Engineer: The target is the bacterial large ribosomal subunit protein uL18.

Target sequence: MTNNNEKLLRRKNRVRSKISGTNNRPRLSVFRSNTRLEVQLINDETSKTLLALTDDKSIKKTKTEKATDLGKIFAEKSIKAGYKSIVFDRRGNKYHGRIKAFADSARSSGLIF

Starting nanobody, numbered sequentially along the chain: QVQLQESGGGSVQAGGSLKLSCAASGRTSSLHTMGWFRQAPGQDREFVATILRNGKTNYADSVKGRFTISRDNAKNTGYLQMNSLKPEDTAVYYCAADKYSIIAEGLIYDYWGQGTQVTVSS

Co-folded model of the target and the binder:
Amino acid sequence: MTNNNEKLLRRKNRVRSKISGTNNRPRLSVFRSNTRLEVQLINDETSKTLLALTDDKSIKKTKTEKATDLGKIFAEKSIKAGYKSIVFDRRGNKYHGRIKAFADSARSSGLIF
Amino acid sequence: QVQLQESGGGSVQAGGSLKLSCAASGRTSSLHTMGWFRQAPGQDREFVATILRNGKTNYADSVKGRFTISRDNAKNTGYLQMNSLKPEDTAVYYCAADKYSIIAEGLIYDYWGQGTQVTVSS
Repeated sequence: MTNNNEKLLRRKNRVRSKISGTNNRPRLSVFRSNTRLEVQLINDETSKTLLALTDDKSIKKTKTEKATDLGKIFAEKSIKAGYKSIVFDRRGNKYHGRIKAFADSARSSGLIF
Repeated sequence: QVQLQESGGGSVQAGGSLKLSCAASGRTSSLHTMGWFRQAPGQDREFVATILRNGKTNYADSVKGRFTISRDNAKNTGYLQMNSLKPEDTAVYYCAADKYSIIAEGLIYDYWGQGTQVTVSS
């Protein structure tokens, strides 16, 4: 098993990359399912969910288009709620596809991260 | 494209009860979240309660155990049963709604009613 150190390092990096949010800069957590994205804004100091949205299943768009729409809406609602600066938590998802579409759209709509 | 109309407000003595209604009209099949907010004179509008389409609820700490939010999806109507009313509950009560599933206490909802007055006298 010539790659045991690489596997251990990957596990160590996952643990080390755990992200925590505060009231001033809450954690934006993204959960991806087969059918939709679910996104939450969390204050880890109080364990309180400040904002949670999911995409609209009735919209006849691709998953990537829905992710882009959700990014815009989430950013707008987050800013209205007073949360412009956040810490992005991909929850182990790679930064591409629907996750990237969501994040790029949220940034373009004014969310800072 | 969605209109909200509150009803059921009025005056009541402390300890009494009122039930508010919020009738939604227009494109109501897209509504996921319904909620209630209130605003006392000289105060900011504050969160009271929300209910999702699946019945999940959330309440402000100040009303837990006294107020119950419910909805009738077939009638596109939300309700707020207010029991054990206190003078501090005196406010204009606003219905709010959104097509997104929202668990938020901020003023981020897309649709709002015009408000109904609730007055609780000591």

Analyst: All structures and binding outcomes here are computed predictions, not measurements.

Engineer: What would you expect if I108W is applied to the binder?

Analyst: Weaker binding, likely. In CDR3, Ile108 rests against the target's Lys77, Lys80 and Ala81, and its backbone hydrogen-bonds to Lys77. Tryptophan keeps that bond and reaches target Leu50, Leu51 and Tyr83, but leaves Lys80, while binder Ile102 loses contact with Lys77. The large ring seems to disturb the surrounding fit. The starting design remains the reference, the best so far, on which each variant is built.

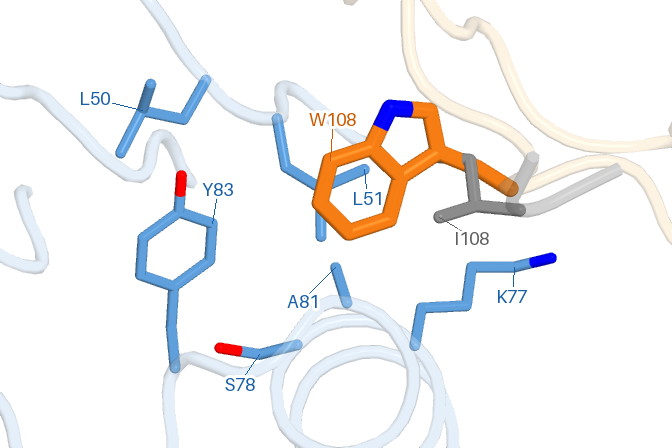
I108W with target Leu50, Leu51, Lys77, Ala81 and Tyr83, with the old side chain gray, the new one orange and target residues blue. Only one of the repeated predictions is pictured each time, with dashes for its possible hydrogen bonds; the text follows the consensus of the predictions, so the two can differ.

Engineer: Does D98W gain or lose affinity compared with the reference?

Analyst: It is predicted to lose a great deal. Asp98 in CDR3 forms a salt bridge with Lys77 on a target helix. Tryptophan cannot supply that negative charge, and it has no reliable modelled position, so the effect of its bulk is unclear.

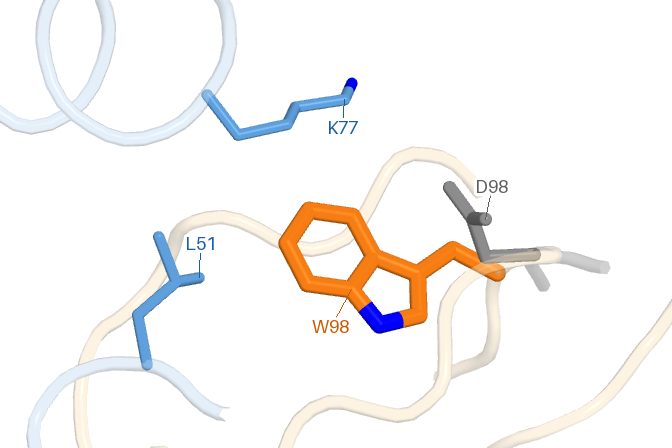
D98W with target Leu51 and Lys77.

Engineer: What does D98S do to target engagement?

Analyst: Probably much weaker engagement. Serine also gives up the salt bridge to target Lys77 and cannot be placed with confidence. Since a small polar residue and a large aromatic one both fare badly, the missing charge is the likeliest cause. The binder keeps Asp98.

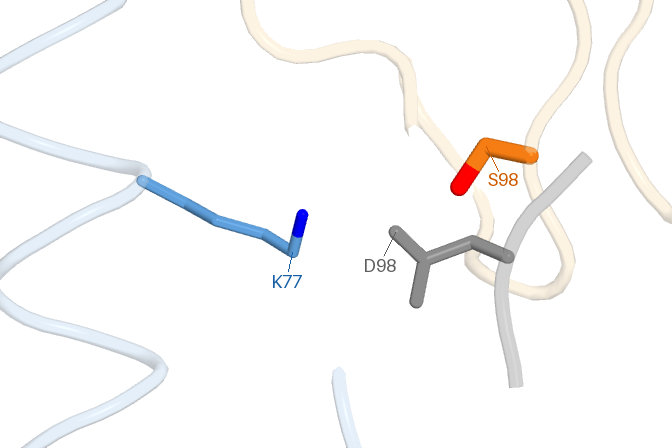
D98S with target Lys77.

Engineer: Is the G106A variant a stronger binder than the reference?

Analyst: Yes, it is predicted to be stronger. Gly106 in CDR3 makes no lasting contact, whereas alanine sets its methyl group against target Ala81. That adds a small nonpolar contact, and replacing a flexible glycine may also steady the loop. G106A joins the reference.

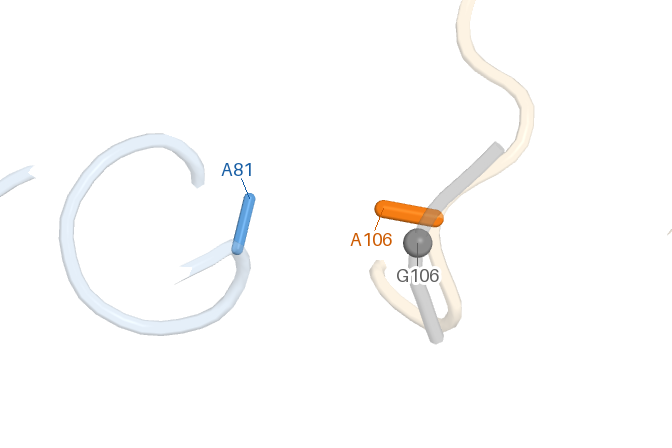
G106A with target Ala81.

Engineer: How does S30R affect complex formation?

Analyst: Complex formation is predicted to be favoured. Ser30 in CDR1 has no consistent partner, and arginine only grazes target Ser58, which hardly explains the gain. Elsewhere, binder Ser101 acquires a backbone-to-backbone hydrogen bond with Thr54 on a target strand, so the benefit may be indirect. S30R is carried forward.

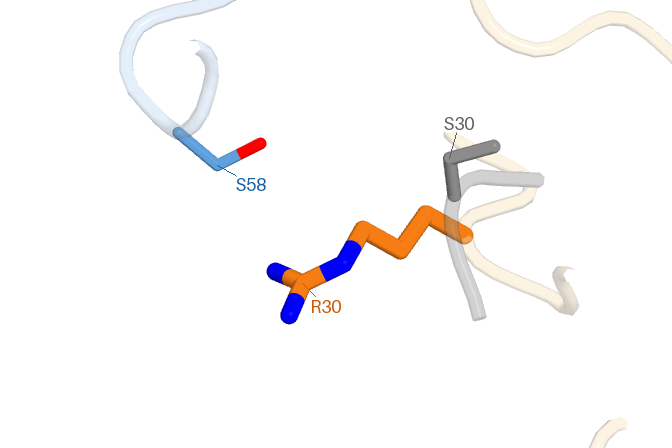
S30R with target Ser58.

Engineer: In short, what is the expected effect of S101F?

Analyst: It is expected to diminish binding. Phenylalanine at this CDR3 position leans on target Thr54, but the backbone hydrogen bond that serine makes there disappears. In this setting, side-chain packing appears to be a poor trade for backbone pairing. The reference is unchanged.

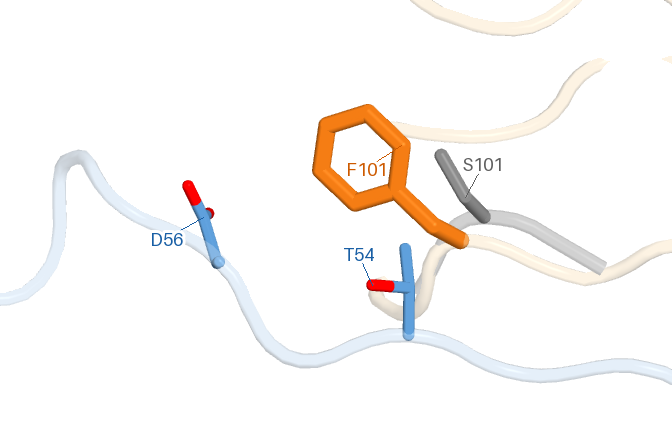
S101F with target Thr54 and Asp56.

Engineer: What would you expect from Y100L?

Analyst: Expect weaker binding. Tyr100 in CDR3 lies against Leu70 and Ile73 on the target helix. Leucine holds on to Ile73 and picks up target Leu53, but loses Leu70. Being hydrophobic is apparently not enough, and the longer, flatter ring may cover this patch better. The tyrosine stays.

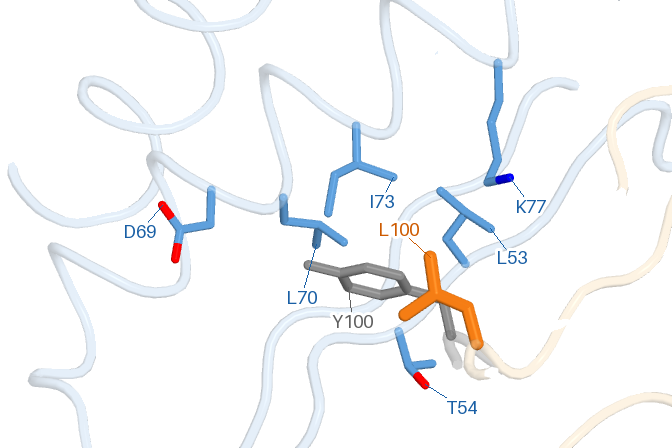
Y100L with target Leu53, Leu70 and Ile73.

Engineer: Does I103L+D110K gain or lose affinity?

Analyst: It loses predicted affinity. In CDR3, Ile103 both touches target Ala52 and pairs with its backbone, while leucine merely skims the strand from Thr49 to Ala52. Binder Asp110 forms a salt bridge with target Lys77, and the lysine replacing it, now of like charge, finds no stable partner. The bond from binder Ser101 to target Thr54 also goes. Charge reversal is a plausible cause, but the two changes cannot be separated, and neither is kept.

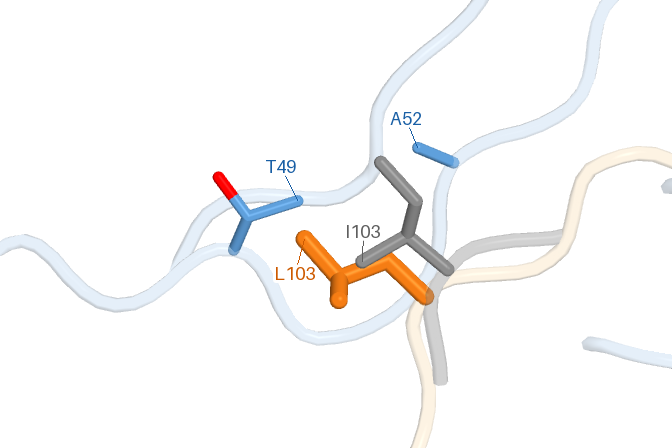
I103L with target Thr49 and Ala52.

Engineer: Predict the consequence of S101R for engagement.

Analyst: Probably weaker engagement. Like phenylalanine, arginine contacts target Thr54 without preserving the backbone hydrogen bond, and binder Ile102 also comes away from target Leu53. Backbone atoms make that bond, so the new side chain presumably acts by shifting the loop against the strand. The change is dropped.

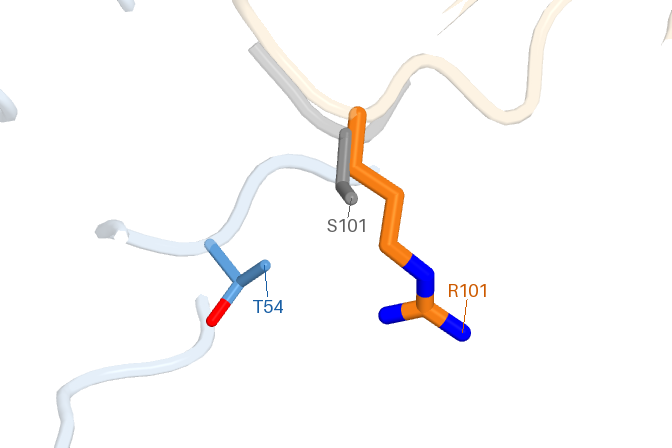
S101R with target Thr54.

Engineer: Is D98Q+S101F stronger than the reference?

Analyst: No, it is predicted to be far weaker. The original residues provide a salt bridge to target Lys77 and a backbone bond to target Thr54, and neither replacement can be positioned reliably. Glutamine is polar but neutral, so the result fits a need for charge at binder position 98, although S101F may share the blame.

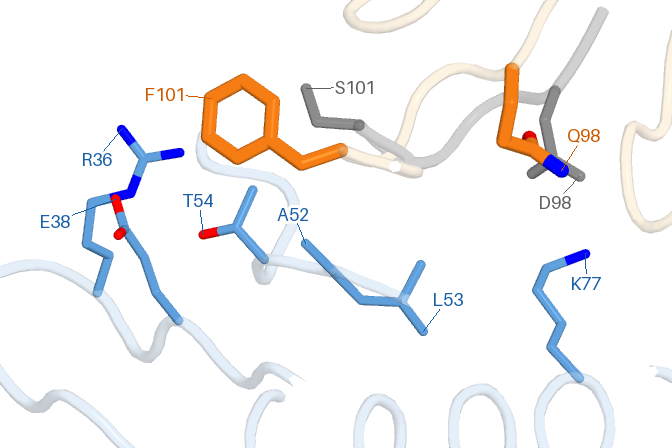
D98Q+S101F with target Ala52, Leu53, Thr54 and Lys77.

Engineer: What is the outcome of A104Q for complex formation?

Analyst: It is predicted to be strongly disfavoured. Ala104 in CDR3 sits against target Leu51, while glutamine makes no persistent contact. Its neighbours let go too: binder Ser101 and Ile103 lose their backbone bonds to target Thr54 and Ala52, and binder Ile102 leaves target Leu53. A longer, polar side chain probably cannot fit here without lifting the loop off the strand. Alanine stays.

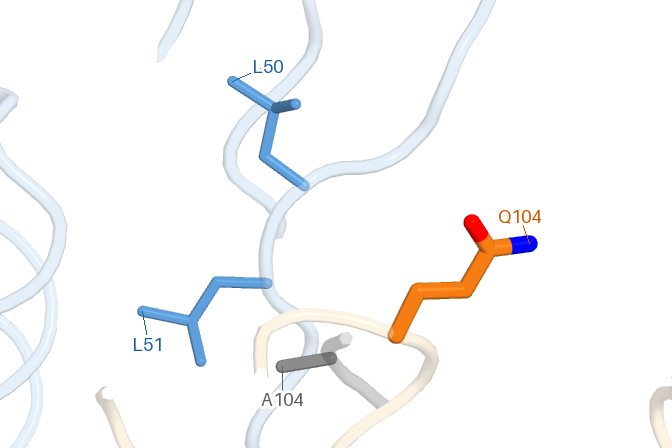
A104Q with target Leu50 and Leu51.

Engineer: Briefly, what effect is expected from I103Y+I108V?

Analyst: It is expected to enhance binding. Binder Tyr103 keeps the backbone bond with target Ala52, while its packing moves from Ala52 to Thr49. Binder Val108 retains isoleucine's backbone bond to target Lys77 and its contacts with Lys77, Lys80 and Ala81. Binder Ile102 additionally reaches target Leu51. A ring along the strand and a smaller branch against the helix may seat the loop better, but neither change can be credited alone. Both enter the reference.

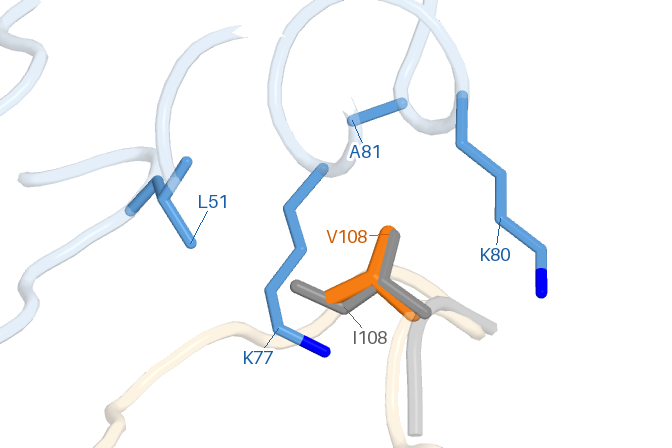
I108V with target Leu51, Lys77, Lys80 and Ala81.

Engineer: What would you expect if the binder carries Y100A+Y109H?

Analyst: Much weaker binding, likely. In the current reference, Tyr100 covers target Leu53, Leu70 and Ile73, whereas alanine scarcely reaches Leu53 and Lys77. CDR3 position 109 only brushes target Lys80 with either residue. Binder His32 also loses its hydrogen bond and packing with target Asp56, and binder Ser101 its bond with Thr54. The contacts point toward the missing ring at 100, though this pair does not isolate it. Neither change is kept.

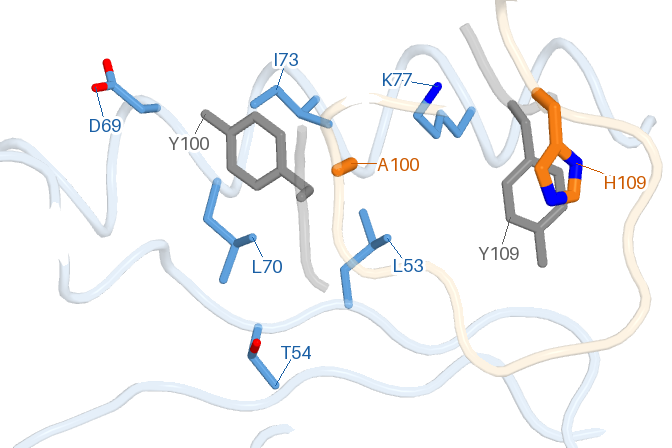
Y100A+Y109H with target Leu53, Leu70, Ile73 and Lys77.

Engineer: Does D110S gain or lose affinity against the reference?

Analyst: It loses heavily in the prediction. The salt bridge to target Lys77 gives way to a glancing contact. Binder Ser101 switches its backbone bond from target Thr54 to Ala52, binder Glu105 meets target Ala81, and binder His32 leaves target Asp56. This suggests that the loop slips without its charged anchor, and that binder Asp98 cannot hold it alone. Asp110 stays.

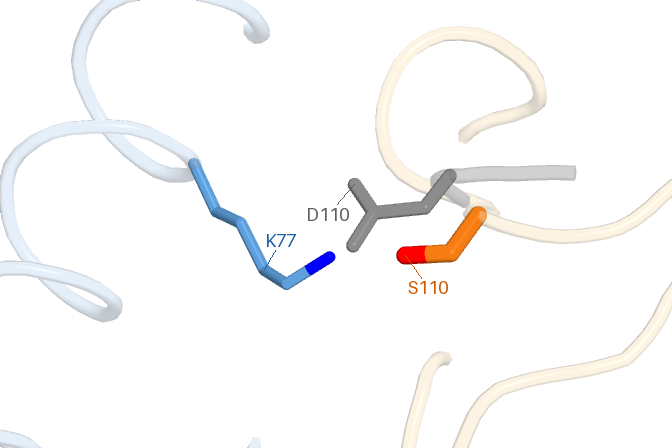
D110S with target Lys77.

Engineer: What follows for target engagement from I102W?

Analyst: Probably far weaker engagement. Ile102 in CDR3 bridges the target's strand and helix, touching Leu51, Leu53 and Lys77. Tryptophan retains only Leu53. Binder Lys99 gains a salt bridge with target Asp56, but binder His32 loses its hold on that residue and binder Ser101 its bond to target Thr54. The ring is likely too large for this space, and the change is dropped.

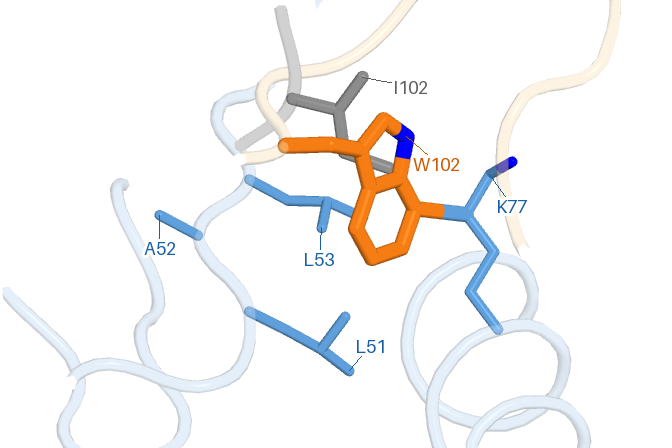
I102W with target Leu51, Ala52, Leu53 and Lys77.

Engineer: Is the R30Y+Y100Q variant a stronger binder?

Analyst: No, it is modelled as weaker. Binder Arg30 lightly touches target Asp56, Ser58 and Ile59, while tyrosine settles against Lys57 and Ser58. Binder Gln100 hydrogen-bonds to the backbone of target Thr54 and contacts Asp55 and Asp56, abandoning Leu53, Leu70 and Ile73. Binder Ala104 also leaves target Leu51. New polar contacts seem not to repay uncovering the hydrophobic patch, though losing the arginine may matter too. The reference stands.

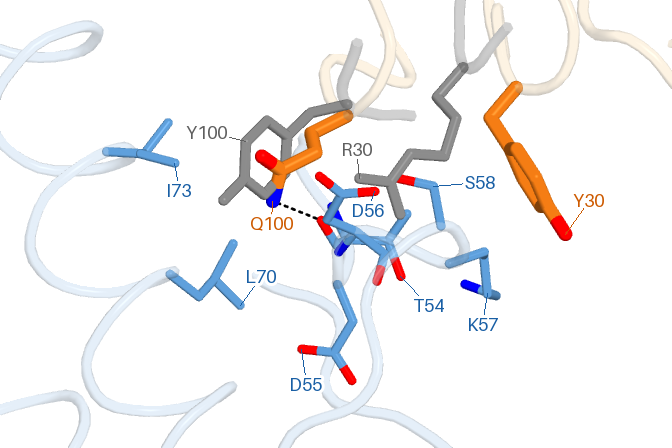
R30Y+Y100Q with target Thr54 through Ser58, Leu70 and Ile73.

Engineer: How does complex formation respond to A106D?

Analyst: It is predicted to be disfavoured. Aspartate still touches target Ala81, as alanine does, but binder Ala104 loses target Leu51. Placing a charge against a nonpolar surface probably costs hydration without offering a partner in return. The binder keeps Ala106.

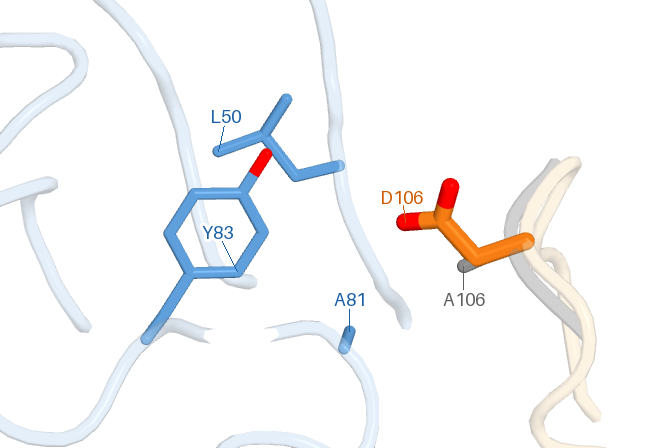
A106D with target Leu50, Ala81 and Tyr83.

Engineer: What is the expected effect of S101F+I102L on binding?

Analyst: It is expected to enhance binding. Here binder Phe101 preserves the backbone bond with target Thr54 that is lost when S101F is made alone on an earlier reference. Binder Leu102 keeps target Leu53 and Lys77, although both it and binder Ala104 lose Leu51. The contacts do not explain the gain. Leucine, or the changes adopted at 103 and 108, may let the loop accommodate the ring. Both changes are carried forward.

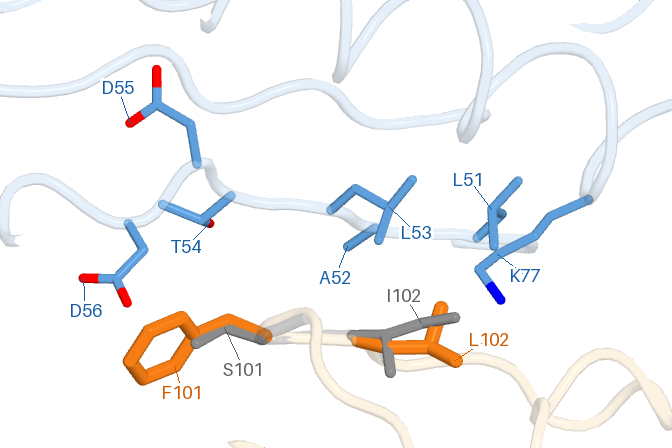
S101F+I102L with target Leu51, Leu53, Thr54 and Lys77.

Engineer: Which design is best overall?

Analyst: The one carrying S30R+S101F+I102L+I103Y+G106A+I108V. It is predicted to bind far better than the starting nanobody, and its interface is modelled with confidence.

Final sequence: QVQLQESGGGSVQAGGSLKLSCAASGRTSRLHTMGWFRQAPGQDREFVATILRNGKTNYADSVKGRFTISRDNAKNTGYLQMNSLKPEDTAVYYCAADKYFLYAEALVYDYWGQGTQVTVSS

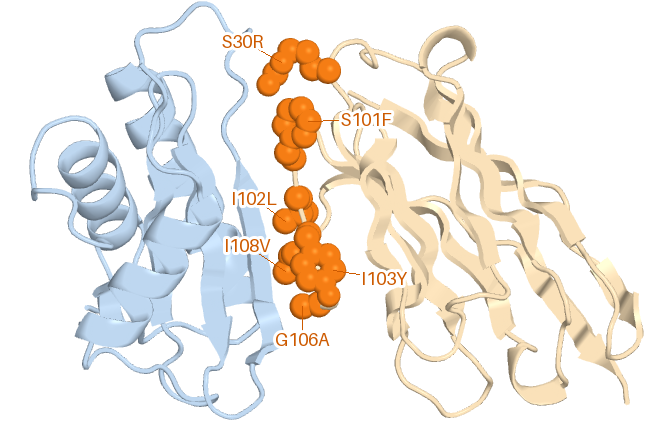
The whole final complex, with the target pale blue, the binder pale orange and the side chains that differ from the start as orange spheres.

Engineer: What does this target want from a binder?

Analyst: The predictions favour a CDR3 that grips the target's helix while pairing with its strand. On the helix, target Lys77 calls for negative charge at both binder Asp98 and Asp110. Binder Tyr100 supplies a broad ring over target Leu53, Leu70 and Ile73, and a medium aliphatic residue at binder position 102 spans Leu53 and Lys77. Compact nonpolar residues, alanine at 106 and valine at 108, suit the surface around target Ala81.

Along the strand, the predictions favour backbone bonds from binder positions 101 and 103 to target Thr54 and Ala52. Aromatic residues fit there in the combinations that preserve those bonds. CDR1 adds support at target Asp56, through a hydrogen bond from His32 and, in the final model, a salt bridge from Arg30.

They argue against removing either binder aspartate, replacing the ring at 100 with a smaller side chain, putting tryptophan at 102 or 108, or introducing a long polar residue at 104 or a negative charge at 106. Above all, they favour keeping the salt bridges, hydrophobic cover and backbone pairing intact over adding new contacts at their expense.